Mutating a minibinder against a molybdopterin synthase sulfur carrier subunit

Target, the sulfur carrier subunit from Planctomycetota: MKIRVVTMGRHYHETEGLPEFLELQEAASLDDAIDRLGELLSPGASFPGSCLIAVSGKHVGTIASHSAVSLGDGDELMLLAPVAGG

Starting binder, 91 residues: NLDANLTDKEIQELAKEQTEKIYRKPKKRLRIIKQLTRLYKEHLGASYDAEYLAELAEKNPERFKKAMNYLLQSMFSSGLASRAVKIVAEN

The predicted pose of the binder on its target:
């Protein structure tokens, strides 16, 4: 299945090379998607734990603490990064 | 009670409404967002860039409405709905 990935934040350049679409196995979870995107970041880079996550219009928490979510084909995963230090 | 027992649907609908109100106030938008991001940092511990969000409203309204909506949803699910709505209404 395929999901759309949207990242936002003024100084969040770690994601500039991430694909707009991510291919996942069927029945993939939100955690599976986050792990896959983490593998595509530069070595040593990671998403901030306080980064907000939304799935197809619904806020589901942060990287550090979020609801268990099963993803479907055509879902949108949005990450909203805070500024450094926050 | 606006701060308690909101369903997911109520949170999403209220966040959409407040986002539209902020979007329709271009002269006051930055001040509103600064007060909201200050409230967010005080209670939830993360710093979001108010100038970035206000600029996004001009440059990419679709992305602004998503970002602002999700920040508000986070605040509403954390018991901050009446304070956030008051900030939007008073400006």
């Amino acid at each position: 299945m395929k999901i759309r990935v949207v990242t936002m934040g003024r100084h969040y350049h770690e994601t500039e090379g991430l694909p707009e679409f991510l291919e996942l196995q069927e029945a993939a979870s939100l955690d599976d998607a986050i792990d896959r995107l983490g593998e595509l970041l530069s070595p040593g880079a990671s998403f901030p734990g306080s980064c907000l996550i939304a799935v197809s219009g619904k806020h589901v928490g942060t990287i550090a603490s979020h609801s268990a979510v099963s993803l479907g084909d055509g879902d949108e995963l949005m990450l909203l990064a805070p500024v450094a230090g926050g | 009670n606006l701060d308690a027992n909101l369903t997911d649907k109520e949170i999403q609908e209220l966040a959409k409404e407040q986002t539209e109100k902020i979007y329709r106030k271009p002269k006051k938008r930055l001040r509103i967002i600064k007060q909201l991001t200050r409230l967010y940092k005080e209670h939830l511990g993360a710093s979001y860039d108010a100038e970035y969000l206000a600029e996004l409203a001009e440059k990419n309204p679709e992305r602004f409405k998503k970002a602002m909506n999700y920040l508000l949803q986070s605040m509403f699910s954390s018991g901050l709905a009446s304070r956030a709505v008051k900030i939007v209404a008073e400006n």

The target offers hydrophobic strand residues (M8, L52, A54, M78, L80), bordered by charged R4, R10, K58 and E76. Binder helix 4 lies on these strands, the loop carrying binder residues 47–49 meets the target's A81–V83 loop, helix 3 reaches target R10, and helix 1 reaches target K58. All structures and outcomes here are computed, and none has been tested experimentally. Each design is made from and compared with the reference, the best design so far.

1. The binder is altered by A46L/R63Q/A67L, and its predicted grip loosens greatly. In the reference, loop residue A46 only grazes the target, while on helix 4, R63 rests on target M8 and A67 on M8 and L80. The mutant cannot be placed reliably. Leucine may crowd position 67, but this design cannot separate the three mutations.

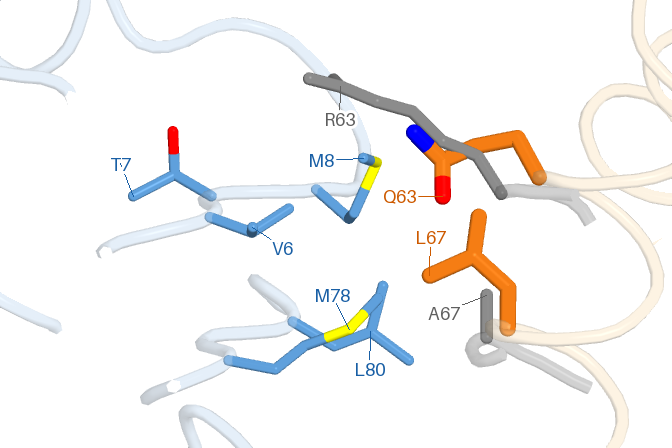
A67L and R63Q near target M8, M78 and L80, with old side chains gray, new ones orange and target residues blue. Dashes in these pictures mark polar contacts in a single prediction; the description keeps to bonds found in a majority of the models.

2. With Q73N, predicted binding comes out far weaker than for the reference. Q73, on helix 4, hydrogen-bonds to the backbone of target G57 and H59 and lies against H59. The mutant has no dependable bound model. Asparagine keeps the amide but is one methylene shorter, so it probably cannot reach.

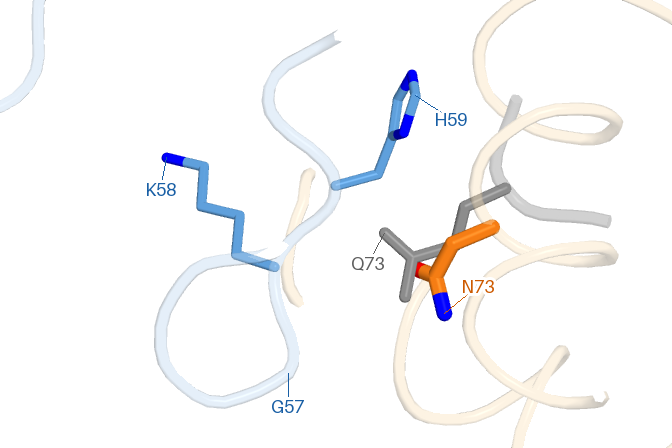
Q73N beside target G57, K58 and H59.

3. The binder is changed by S47D, with no net effect on modelled binding. This loop residue hydrogen-bonds to target V83 backbone to backbone, which presumably explains why either side chain serves. Binder Y48 adds a hydrogen bond to the target L52 backbone without evident benefit, and S47 stays.

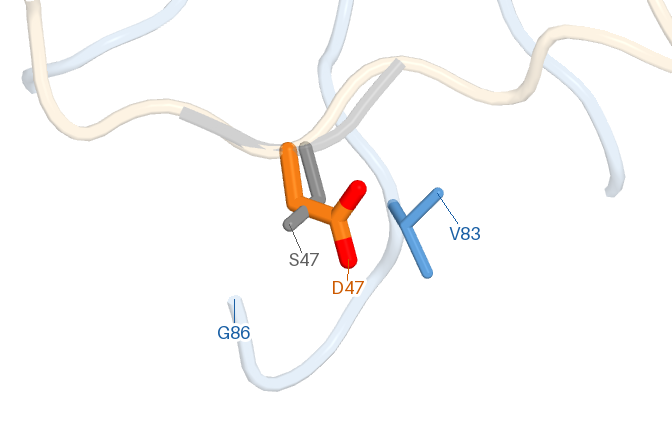
S47D near target V83 and G86.

4. Assessed for binding, the Y48W design is predicted to hold about as strongly as the reference. Tryptophan keeps this loop position's packing against target L52, L80, A81 and P82, but lacks tyrosine's hydrogen bonds to the S50 and L80 backbone. Those bonds therefore look dispensable. The mutation is not kept.

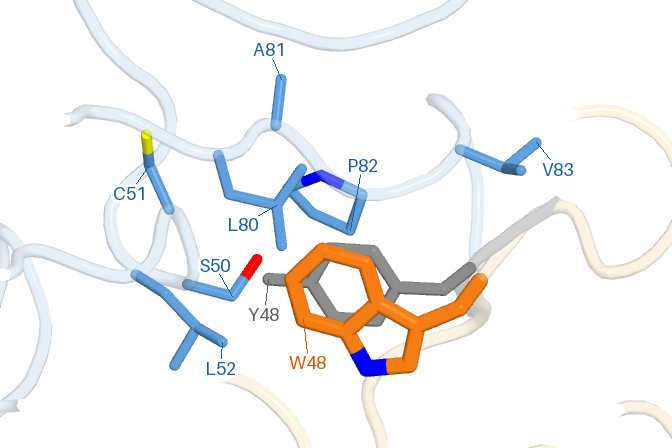
Y48W among target S50, L52, L80, A81 and P82.

5. A67I sharply loosens the computed grip. Isoleucine touches target M8 and L80, as alanine does, but binder D49 loses its packing against target R10, and binder Y52 loses both its packing and its backbone hydrogen bond to target G9. The branched side chain under helix 4 probably props the binder away from that target loop.

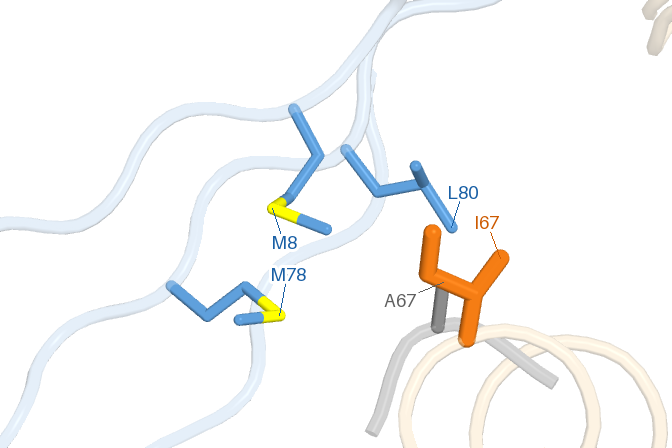
A67I against target M8, M78 and L80.

6. With D8T/R63E/L71K, predicted binding is far weaker. In the reference, D8 on helix 1 forms a salt bridge with target K58, R63 touches target M8 near the like-charged R4, and L71 on helix 4 brushes target L52. Glutamate might suit R4, but the design also removes a salt bridge and puts a charge beside a hydrophobic residue. No reliable complex emerges to tell these effects apart.

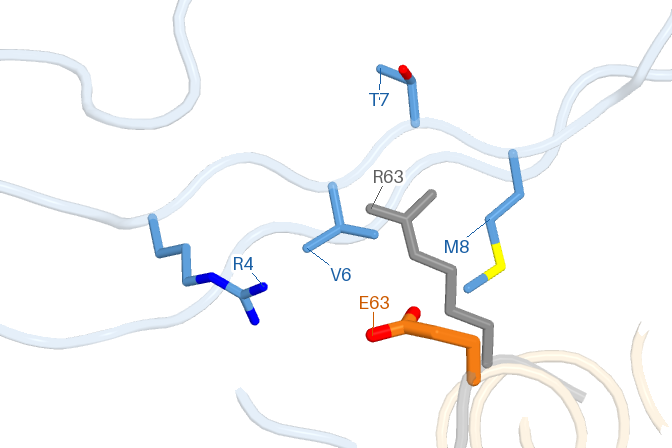
R63E near target R4, V6 and M8.

7. The binder is changed by L71R, and modelled binding is severely impaired. Leucine makes only marginal contact with target L52, yet the arginine design has no convincing placement. So small a contact does not explain the loss; the charge may disturb the binder's own packing or sit badly by the hydrophobic patch.

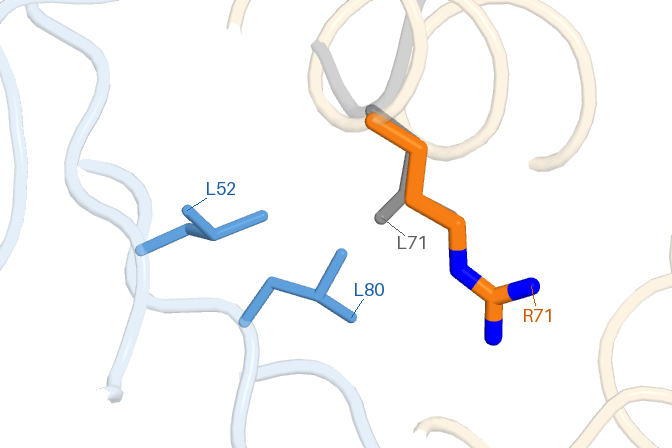
L71R near target L52 and L80.

8. The D8A design is predicted to bind far less strongly than the reference. Aspartate lies against target K58 and pairs with its charge, whereas alanine scarcely reaches it. Binder S74 also loses contact with target H59, suggesting that the salt bridge helps seat this whole edge of the interface.

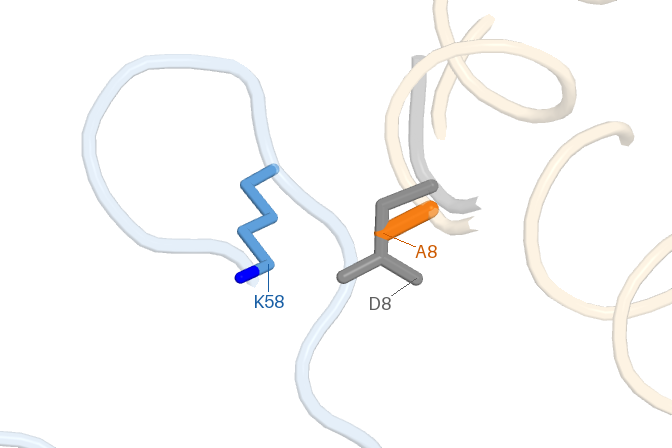
D8A beside target K58.

9. Altering the binder by Y40N loosens its predicted grip. Y40, on helix 2, just grazes target L52, and asparagine makes no lasting contact. Binder Y52 gains packing against target M8, while binder Y48 loses its hydrogen bond to the target L80 backbone. The cost may be indirect, with the Y40 ring supporting the binder's interface residues.

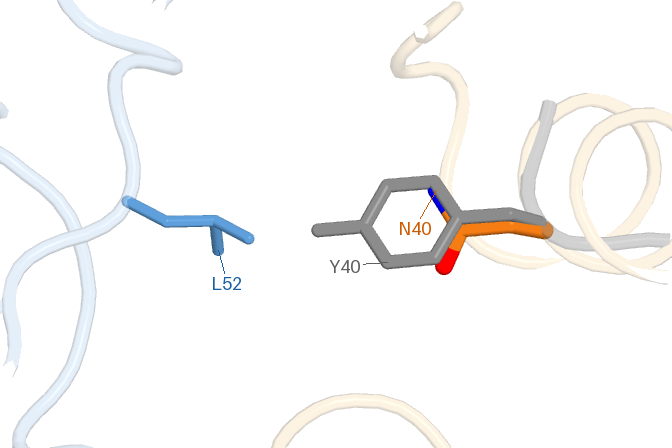
Y40N near target L52.

10. With Y70W, computed binding comes out far weaker. Y70, on helix 4, covers target A54, G57 and M78 and hydrogen-bonds to the G57 backbone. The tryptophan design yields no trustworthy complex, plausibly because the double ring is too large to fit between helix and strands.

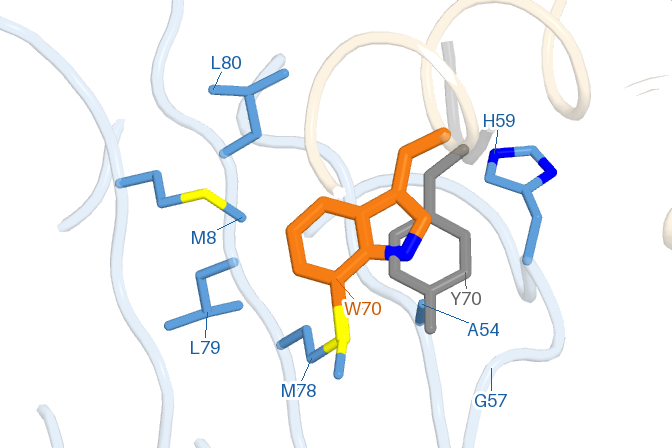
Y70W among target A54, G57, H59 and M78.

11. The binder is changed by Y48F, and predicted binding is enhanced. Phenylalanine retains the packing against target L52, L80, A81 and P82 without the hydroxyl's hydrogen bonds, and binder Y52 gains contact with target M8. A compact, nonpolar ring seems to suit this pocket, avoiding both the cost of burying a hydroxyl and the bulk of tryptophan. This design becomes the reference.

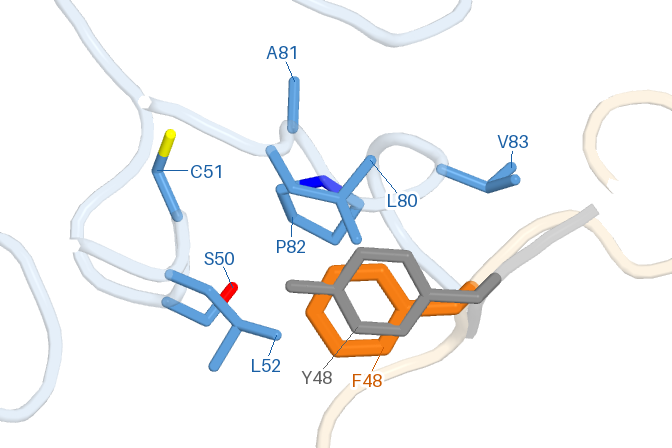
Y48F among target S50, L52, L80, A81 and P82.

12. The L44M design is expected to bind about as strongly as the reference. Neither side chain at this helix 2 position contacts the target consistently, and the two are similarly hydrophobic. L44 stays.

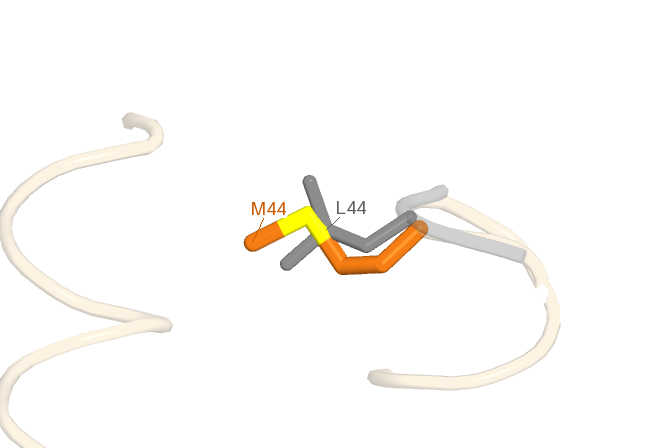
L44M, with no target residue near enough to draw.

13. The binder is altered by Q12R/D49G/E55L, and its modelled grip is greatly loosened. On helix 1, Q12 rests against target K58, so arginine brings like charges together. Glycine at loop position 49 gives up the salt bridge and packing with target R10 and most of the contact with V83. On helix 3, E55 only skims R10 in this reference, and leucine has no stable contact. Binder D8 also stops packing against K58. Poorer charge matching at both edges is a likely cause.

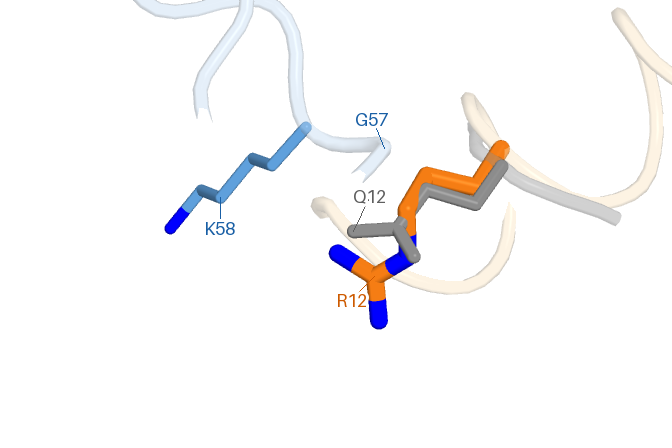
Q12R, from the triple mutant, beside target G57 and K58.

14. With Q12R alone, predicted binding is weaker than for the reference. Arginine still lies against target K58, but presumably repels it. The loss is smaller than in design 13, which suggests that D49G, E55L or both add to the damage there.

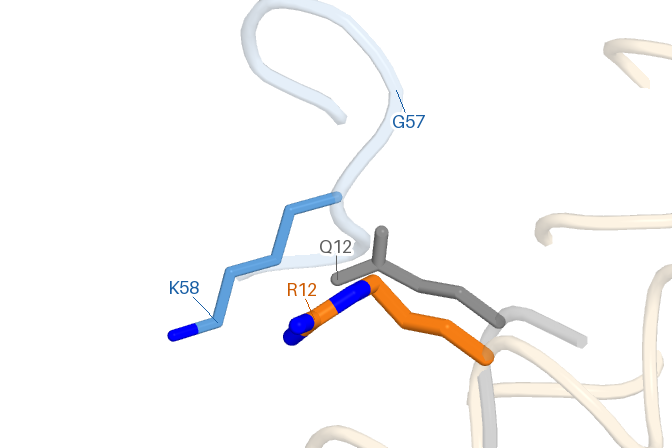
Q12R beside target G57 and K58.

15. The binder is changed by E51A/E55D/Y70H, and computed binding improves. On helix 3, position 51 still only grazes target R10, and D55 loses that marginal contact. H70 leaves target G57, keeps A54 and M78, and adds L52, I53 and H59, hydrogen-bonding to H59 and to the I53 and A54 backbone. Binder S74 takes over from L71 against target L52. The smaller ring may settle better onto the strands, although its contribution is not isolated. All three mutations join Y48F in the reference.

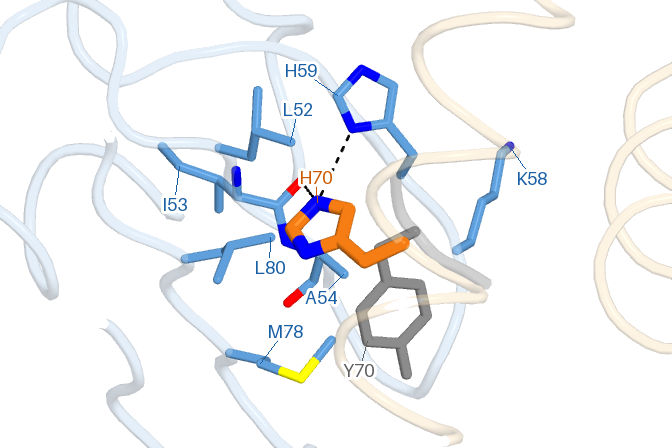
Y70H among target L52, I53, A54, H59 and M78.

16. The H70L design is predicted to bind more strongly than the reference, and replaces it. Leucine touches the same target residues, L52, I53, A54, H59 and M78, with none of histidine's hydrogen bonds. On this largely nonpolar surface, those bonds probably fail to repay the cost of stripping water from the imidazole.

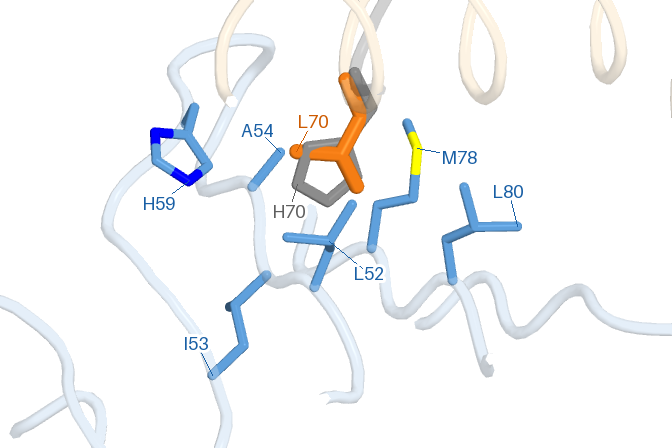
H70L among target L52, I53, A54, H59 and M78.

The best design carries Y48F/E51A/E55D/Y70L. Its interface is modelled with confidence, and it is predicted to bind far better than the starting binder.

Its sequence: NLDANLTDKEIQELAKEQTEKIYRKPKKRLRIIKQLTRLYKEHLGASFDAAYLADLAEKNPERFKKAMNLLLQSMFSSGLASRAVKIVAEN

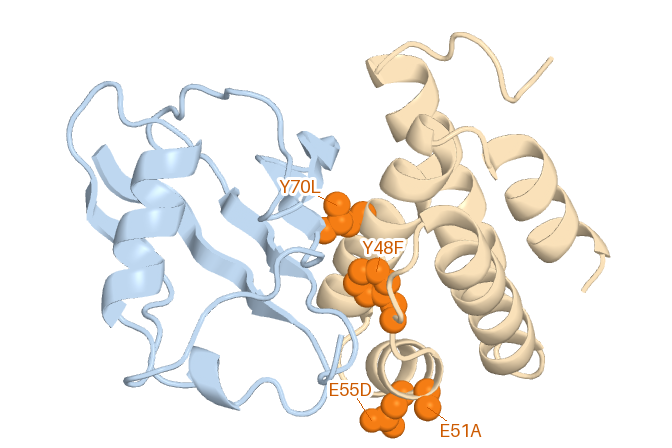
The final complex, with the target pale blue, the binder pale orange and side chains that differ from the start as orange spheres.

The predictions favor a nonpolar center with closely fitted side chains. Binder position 48 does best with phenylalanine against target L52, L80, A81 and P82, and position 70 with leucine against target L52–A54, H59 and M78. Neither needs side-chain hydrogen bonds. Position 67 favors a small alanine over target M8 and L80, and binder Y52, never mutated here, covers target M8–R10.

Around that center, the predictions favor matched polar partners: binder D8 and a neutral Q12 at target K58, the full reach of Q73 to the target G57 and H59 backbone, and probably D49 at target R10. Positions 44 and 47 tolerate the substitutions tried. The changes to avoid, on these predictions, are extra bulk at 67, tryptophan at 70, positive charge at 12 or 71, a shorter amide at 73, and loss of the acid at 8 or the ring at 40.